# Minibinder variants against hydroxyacylglutathione hydrolase

The target is hydroxyacylglutathione hydrolase from Bradyrhizobium sp.

Target sequence: MAADIRVFTCLSDNFGYLIHDPATGATASVDAPEAGPIIRQLEAAGWTLTDILITHHHHDHVGAVAELKQKYGCRVVAPHDKTTAIADVDLRVGHGDVIKVGELLARVLETPGHTLDHVSYVFDADKAVFAADTLFSVGCGRVFEGTYPMMWDSLLKLRALPDDFRLYCGHEYTASNVKFALTVDGDNEALKARAAEVTRLRAANESTIPSLLGDEKQTNVFLRADDPAVAIKLRMKGATAEQVFGELRERKNKS

Starting binder: REFRIFLSDGPLLDEIDDEEDENDTDEEKIEKELRRVRKAEKEVLKAVKEENGVRKAKGKEEYSEKIVKQLVPIIKAAIADAERYRRAKRRR

The predicted pose of the binder on its target:
Amino acid sequence: MAADIRVFTCLSDNFGYLIHDPATGATASVDAPEAGPIIRQLEAAGWTLTDILITHHHHDHVGAVAELKQKYGCRVVAPHDKTTAIADVDLRVGHGDVIKVGELLARVLETPGHTLDHVSYVFDADKAVFAADTLFSVGCGRVFEGTYPMMWDSLLKLRALPDDFRLYCGHEYTASNVKFALTVDGDNEALKARAAEVTRLRAANESTIPSLLGDEKQTNVFLRADDPAVAIKLRMKGATAEQVFGELRERKNKS
Amino acid sequence: REFRIFLSDGPLLDEIDDEEDENDTDEEKIEKELRRVRKAEKEVLKAVKEENGVRKAKGKEEYSEKIVKQLVPIIKAAIADAERYRRAKRRR
């Protein structure tokens, strides 16, 4: 019943993901950053590729779509275009859609802010969320095309998922995110414990994801912008959650 | 709140009309949520049955009973998540 999820590195710091249905042999790549690593993972597992699930248009998420589609004849699932067209798409998805990968089911959440077309894929039965560049471990994506209120709204959608979900994000940015988080929330014991864990993992060249979403809700200040304690630490007592989120994002951008 | 369901060939369930009233008591909100869940479950099961009829007529593989049984808890989870999201948005 449970999906087989493989996590590996693509490009400098992208995570590549395969999610495989053992019951049917169907396999999806969540984003397609780089063909070589994806092909190597498929061959090592004895899998074919039946689907690509695209989260957003940025080149490091779609760069291998054409090559993989040519090699495997896979179906390409993507959000509706906003600012930039995504080529080679077979199925367009939006908020509340459910798609299948074999017998696995994914819900689509529109999570704009980083880009306007951004979606996240939620596999409820497998307790997995693929949030790409909306939510990182101990961080969130930069806001390039959206607004701070839009990004905060998207993060609330992800925070609404149950605590026992695993987060699969777009990039290995956790060490950098922790360094920033400690400058604003350094007396948070859960954050300090995560910081020590991240140091150990990165020293061993091990992935910092997946992480539990329940742990992210306690350690990730970008998920806690509506917590009065965070506002007080920023000397913003009484500010709106959107204002607190914006200040956190601005500080991280300058850090 | 709106949602649609695709299984591969397009949406099975279009928009569900949910009128939210910000003045509802907690009990009224819970009862409206339960009605939405029951309606969504019923409509999803109906839509899959109809789609399987179309797929069978076209010689396509029908959606399995396993997938149908998985959709109900997914819809329940989606509605519960949406309620948590709406509450967080209103609290500030």
């Amino acid at each position: 019943m449970a999906a087989d999820i493989r996590v590996f590195t693509c490009l400098s710091d992208n995570f590549g993901y395969l999610i495989h249905d053992p019951a049917t042999g169907a396999t999806a790549s969540v984003d397609a950053p780089e063909a070589g690593p994806i092909i190597r993972q498929l061959e090592a597992a004895g899998w074919t590729l039946t689907d690509i699930l695209i989260t957003h248009h940025h080149h490091d998420h779609v760069g291998a779509v054409a090559e993989l589609k040519q090699k495997y004849g896979c179906r390409v699932v993507a959000p509706h275009d906003k600012t930039t067209a995504i080529a080679d798409v077979d199925l367009r998805v939006g908020h509340g859609d459910v798609i299948k990968v074999g017998e696995l089911l994914a819900r689509v959440l529109e999570t704009p802010g980083h880009t306007l077309d951004h979606v996240s894929y939620v596999f409820d039965a497998d307790k997995a969320v693929f949030a790409a560049d909306t939510l990182f471990s101990v961080g969130c994506g930069r806001v390039f095309e959206g607004t701070y209120p839009m990004m905060w709204d998207s993060l609330l959608k992800l925070r609404a998922l149950p605590d026992d979900f695993r987060l699969y994000c777009g990039h290995e940015y956790t060490a950098s995110n922790v360094k920033f988080a400690l400058t604003v929330d350094g007396d948070n014991e859960a954050l300090k414990a995560r910081a020590a864990e991240v140091t150990r993992l990165r020293a061993a060249n091990e992935s910092t994801i997946p992480s539990l979403l329940g742990d992210e809700k306690q350690t990730n200040v970008f998920l806690r912008a509506d917590d009065p304690a965070v506002a007080i630490k920023l000397r913003m007592k009484g500010a709106t959650a959107e204002q607190v989120f914006g200040e956190l994002r601005e500080r991280k951008n300058k850090s | 709140r709106e949602f649609r369901i695709f299984l591969s060939d397009g949406p099975l369930l279009d928009e569900i009309d949910d009128e939210e009233d910000e003045n509802d008591t907690d009990e009224e909100k819970i009862e409206k949520e339960l009605r939405r869940v029951r309606k969504a479950e019923k409509e999803v099961l109906k839509a899959v049955k109809e789609e399987n009829g179309v797929r069978k007529a076209k010689g396509k593989e029908e959606y399995s009973e396993k997938i149908v049984k998985q959709l109900v808890p997914i819809i329940k989870a989606a509605i519960a998540d949406a309620e948590r999201y709406r509450r967080a948005k209103r609290r500030r």

All structures and binding effects described here are computed predictions, not measurements.

## 1. Mutant S64K + Y85R

What does S64K + Y85R do to the starting binder, the first parent sequence?

Result: A large predicted loss, so the parent sequence stays. Binder Tyr85 hydrogen-bonds to target Asp153 and rests against Leu156 and Lys157, while binder Ser64 has no stable partner. The mutant cannot be placed reliably on the target, so contacts cannot show which edit is responsible.

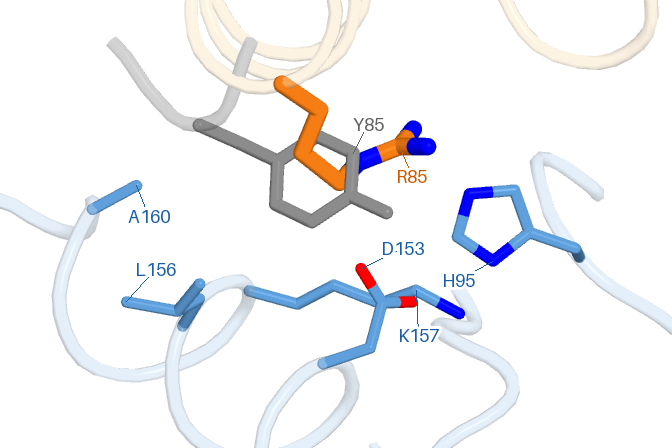
Y85R near target Asp153, Leu156 and Lys157, with the old side chain gray, the new one orange and target residues blue. Dashes in these pictures mark polar contacts in a single prediction; the text goes by what most predictions agree on, which may be fewer bonds.

## 2. Mutant F3R + I67V

How does F3R + I67V compare?

Result: It is predicted to be neutral and is not kept. Binder Phe3 lies against target Gly96, which Arg3 only grazes. Binder Ile67 meets target Glu103 and Leu105, whereas the shorter valine just reaches Lys100 and Leu105. Lighter packing here appears tolerable.

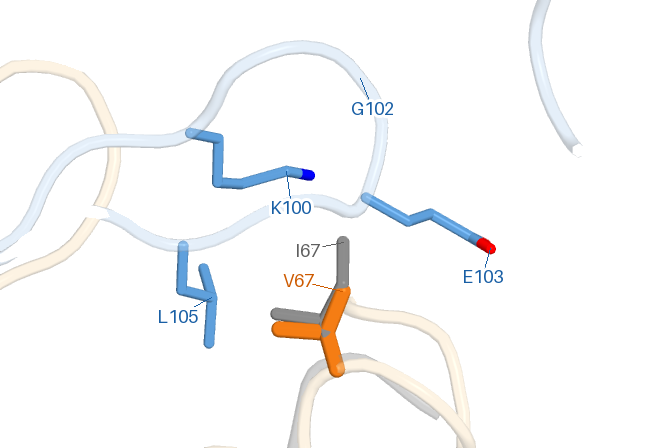
I67V beside target Lys100, Glu103 and Leu105.

## 3. Mutant Q70H + A77Y

What follows from Q70H + A77Y, both in the binder's second helix?

Result: The modelled interaction gets weaker, and the parent sequence stands. Binder Gln70 brushes target Glu103 and Leu105; histidine brushes only Leu105. Binder Tyr77 packs against target Asp124, which alanine hardly reaches, but binder Ile67 loses target Glu103. The binder also gains contacts near its N-terminus, so the cause is unclear.

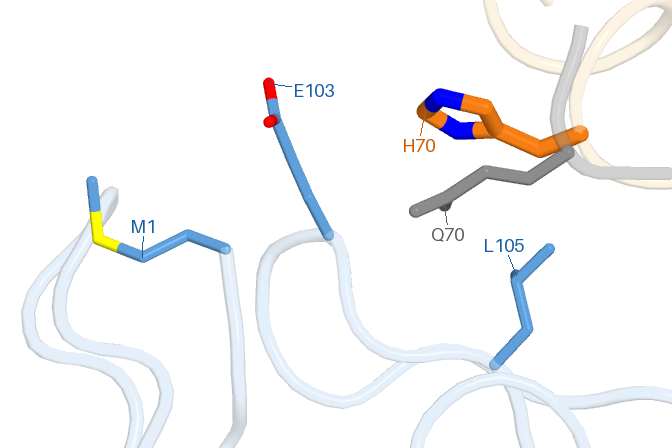
Q70H beside target Glu103 and Leu105.

## 4. Mutant S8I + P73L

Does S8I + P73L change the prediction?

Result: It is expected to enhance affinity and becomes the parent sequence. Binder Pro73 has no lasting contact, whereas Leu73 packs against target Ala125. Loop position 8 gives up faint contacts with target Arg75 and Leu91. The binder shifts, and its Arg4 forms a salt bridge with target Asp97. Replacing proline may also steady the second helix, though neither edit is tested alone.

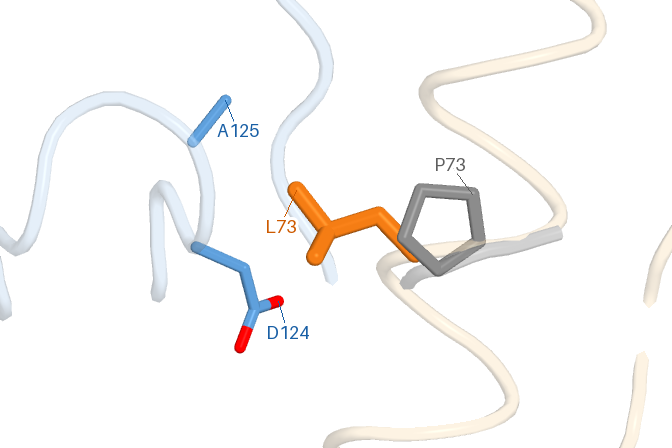
P73L beside target Asp124 and Ala125.

## 5. Mutant L7I + K89R

What about the conservative pair L7I + K89R?

Result: Predicted binding is essentially unchanged, and neither edit carries forward. Binder Leu7 touches target Gly96, a contact isoleucine loses. Binder Arg89 preserves lysine's salt bridge to target Asp153 and adds packing there and at Leu156, suggesting that either positive side chain serves.

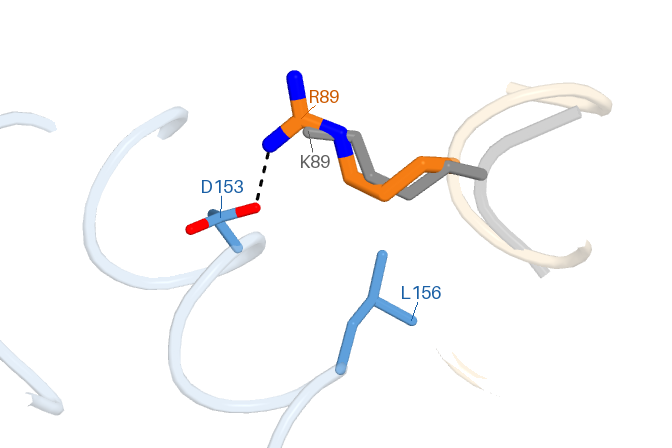
K89R with target Asp153 and Leu156.

## 6. Mutant R1A + R92M

What happens when R1A + R92M alters both ends of the binder?

Result: The modelled interaction holds level, so the parent sequence remains. Neither arginine engages the target firmly. Binder Ala1 skims target Leu91, and binder Met92 settles against target Trp152 and Ala241. Such contacts may count for little because chain ends tend to be mobile.

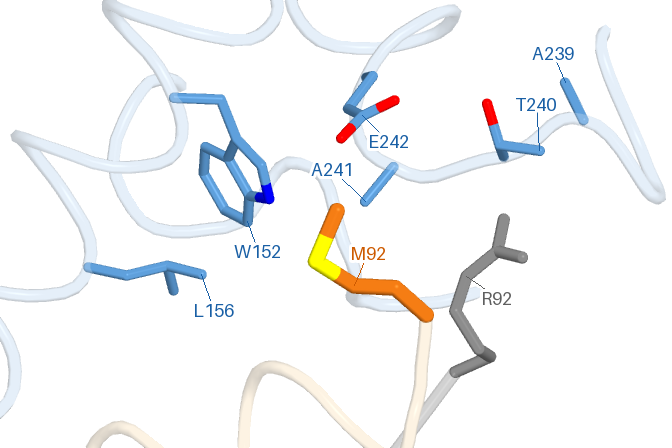
R92M near target Trp152 and Ala241.

## 7. Mutant D81Y + R92F

How does the binder fare with D81Y + R92F?

Result: It is less likely to bind, by the model, and both edits are dropped. Binder Asp81, in the second helix, forms a salt bridge with target Arg107; tyrosine gives this up and lies against target Lys157 and Ala160. Binder Phe92 contacts target Asp226, while binder Lys66 loses its bridge to target Glu103. Lost charge pairing is a plausible cause.

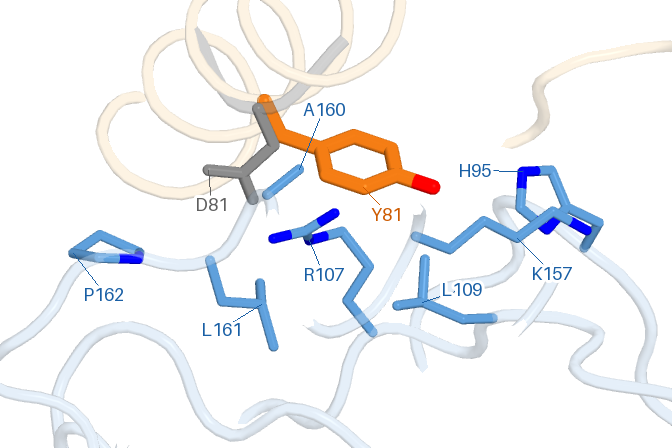
D81Y among target Arg107, Lys157 and Ala160.

## 8. Mutant F3Y + I8E

What is the effect of the loop edits F3Y + I8E?

Result: No clear gain or loss is predicted, and the parent sequence is retained. Binder Phe3 lightly touches target Asp97 and Val98, while tyrosine finds no steady partner. Neither isoleucine nor glutamate engages the target from position 8, so little is at stake.

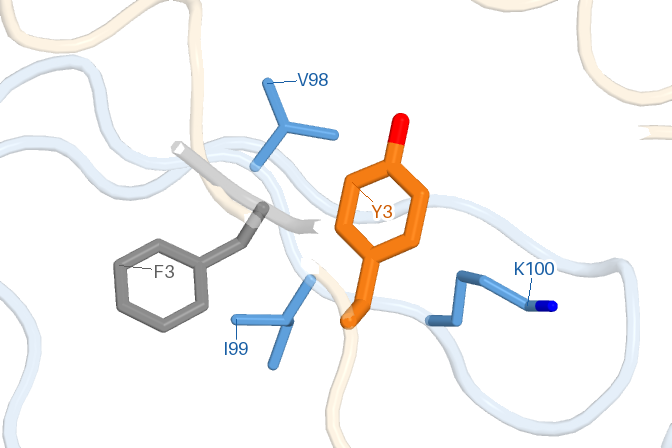
F3Y near target Val98, Ile99 and Lys100, with the old binder overlaid on the new pose.

## 9. Mutant I8D + Y85R

Where does I8D + Y85R lead?

Result: To a predicted gain and a new parent sequence. Unlike isoleucine, binder Asp8 reaches the target, forming a salt bridge with its Lys100. Binder Arg85 gives up tyrosine's hydrogen bond to target Asp153 and packs against Ala160 and the similarly charged Lys157. The binder shifts, and its Arg4 gains a backbone hydrogen bond with target Val98.

Y85R also appears in mutant 1, so the outcome with this edit seems to depend on the surrounding sequence. The new salt bridge and closer strand pairing may explain the gain, but neither edit is isolated.

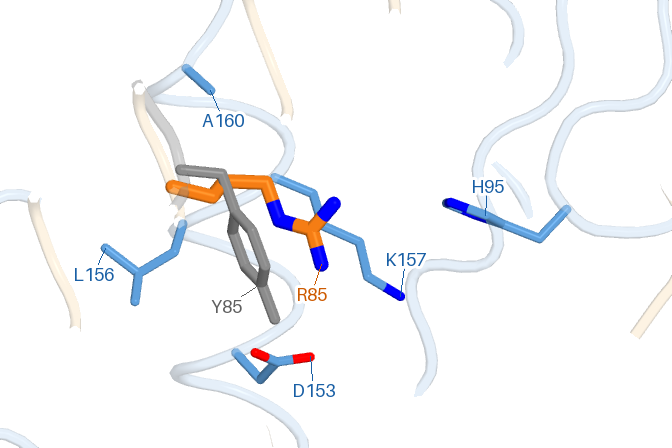
Y85R among target Asp153, Lys157 and Ala160.

## 10. Mutant E33D + I74S

What comes of shortening two side chains with E33D + I74S?

Result: The pair is predicted to be deleterious and is set aside. Binder Glu33, in the first helix, hydrogen-bonds to target His95; aspartate does not. Binder Ile74 nestles among target Val98, Leu105, Arg107 and Asp124, whereas serine offers only a hydrogen bond to Asp124. That probably compensates poorly for hydrophobic packing, although either edit could contribute.

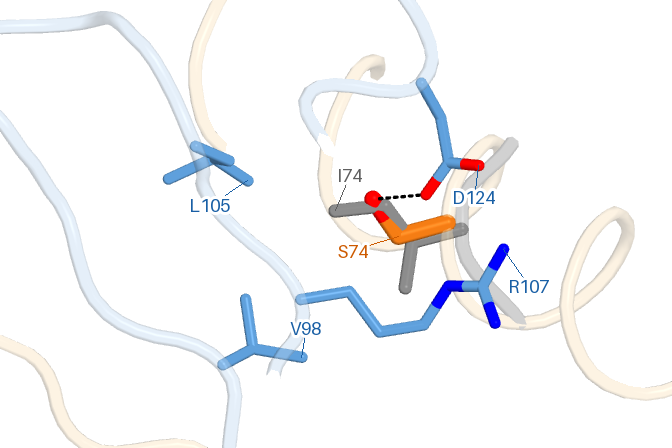
I74S facing target Val98, Leu105, Arg107 and Asp124.

## 11. Mutant E33M + Q70E

How does the model respond to E33M + Q70E?

Result: The modelled interaction gets much weaker, so the parent sequence stays. Binder Met33 lacks glutamate's hydrogen bond to target His95. Binder Gln70 bonds to the backbone of target Glu103 and Leu105; glutamate keeps the packing but loses those bonds, perhaps because it lacks the amide's hydrogen donor. Binder Arg4 also loses contacts with target Arg92 and Asp97.

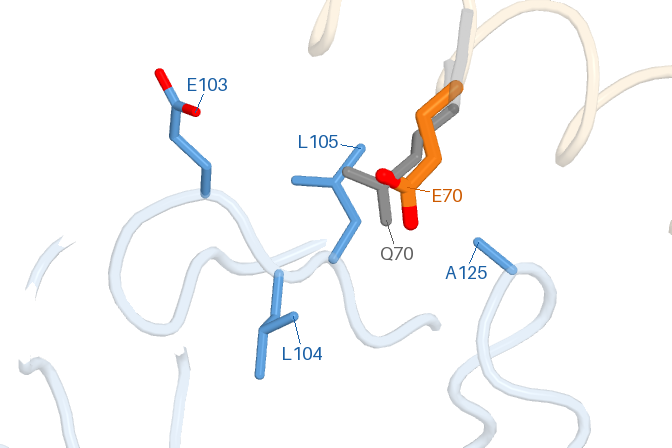
Q70E beside target Glu103, Leu105 and Ala125.

## 12. Mutant D81Q + R85Y

What does D81Q + R85Y do in the second helix?

Result: It is expected to reduce affinity and is not adopted. Binder Gln81 replaces aspartate's salt bridge to target Arg107 with a hydrogen bond. Binder Tyr85 recovers the bond to target Asp153 that arginine lacks. Together with mutant 7, this suggests that negative charge matters at position 81, though both mutants carry a second edit.

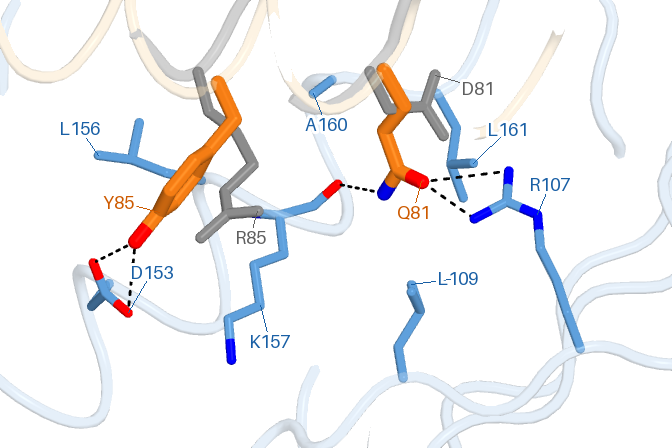
D81Q + R85Y with target Arg107, Asp153, Lys157 and Ala160.

## 13. Mutant E2R + R92I

How does E2R + R92I compare with the parent sequence?

Result: This mutant is more likely to bind, by the model, and becomes the parent sequence. Binder Glu2 only grazes target His95 and Asp97, whereas arginine lies against His95 and forms a salt bridge with target Glu110. Nearby, binder Phe3 and Phe6 gain contacts. Position 92 has no stable partner before or after, so the contacts point toward E2R without isolating it.

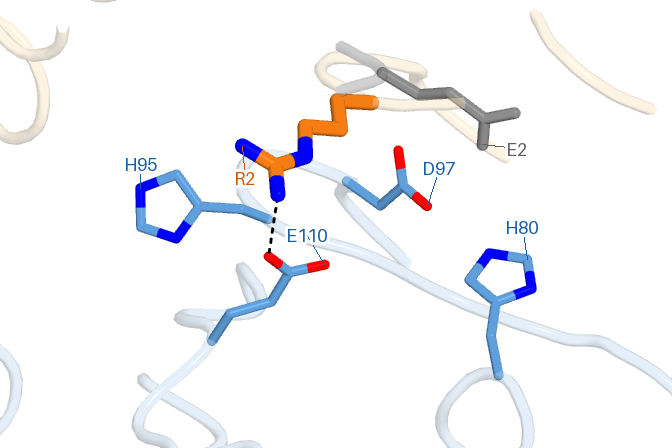
E2R near target His95, Asp97 and Glu110.

## 14. Mutant R2Y + I74W

What happens with the aromatic edits R2Y + I74W?

Result: Predicted affinity falls sharply, and neither edit is kept. Binder Tyr2 still meets target His95 but loses the bridge to Glu110. Binder Trp74 hydrogen-bonds to the backbone of target Gly96 but abandons isoleucine's packing with Leu105 and Asp124. Its bulk may disturb neighboring contacts: binder Ile5 and Asp8 lose target Val98 and Lys100, respectively.

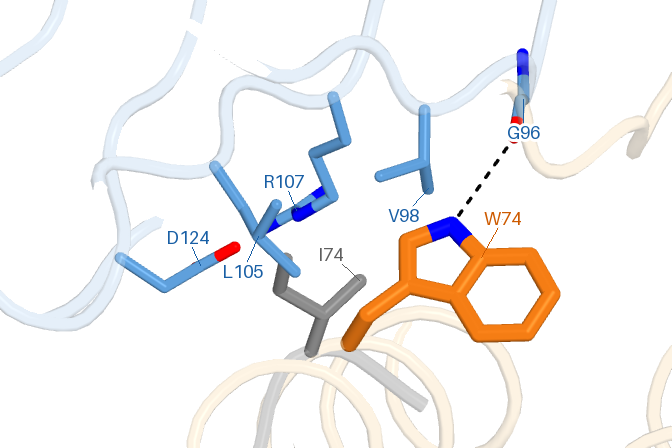
I74W among target Gly96, Val98, Leu105 and Arg107.

## The final design and what the target favors

The best design overall is mutant 13: RRFRIFLDDGPLLDEIDDEEDENDTDEEKIEKELRRVRKAEKEVLKAVKEENGVRKAKGKEEYSEKIVKQLVLIIKAAIADAERRRRAKRRI

It carries E2R + S8D + P73L + Y85R + R92I. By the model, it is far more likely to bind than the starting binder, and its interface is predicted with confidence.

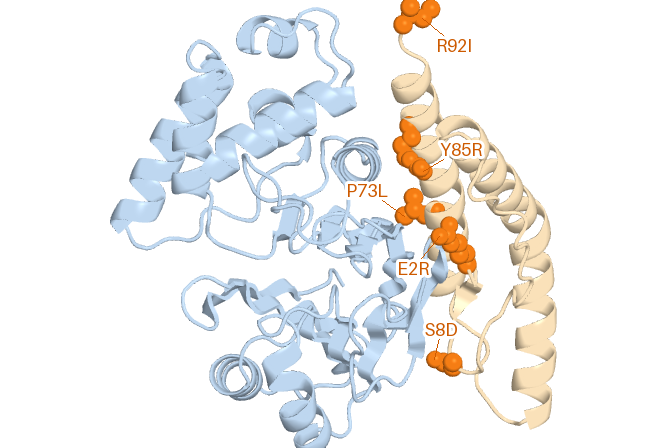
The final complex, with the target pale blue, the binder pale orange and side chains that differ from the start as orange spheres.

The predictions favor a short binder strand, Arg4 to Phe6, that pairs with the backbone of target Val98. Complementary charges accompany it: binder Arg2, Arg4 and Asp8 meet target Glu110, Asp97 and Lys100, respectively. In the first helix, binder Glu33 supplies a hydrogen bond to target His95.

Along the second helix, they favor an amide at position 70 for the backbone of target Glu103 and Leu105, leucine at 73 against target Ala125, and a medium-sized hydrophobic residue at 74 for target Val98 and Leu105. An acid at 81 complements target Arg107, and a base at 89 complements target Asp153.

The predictions disfavor small polar or very bulky residues at 74, loss of charge at 81, and the replacements tried at 33 and 70. Position 85 appears to depend on context. Because every mutant pairs two edits, these preferences remain inferences.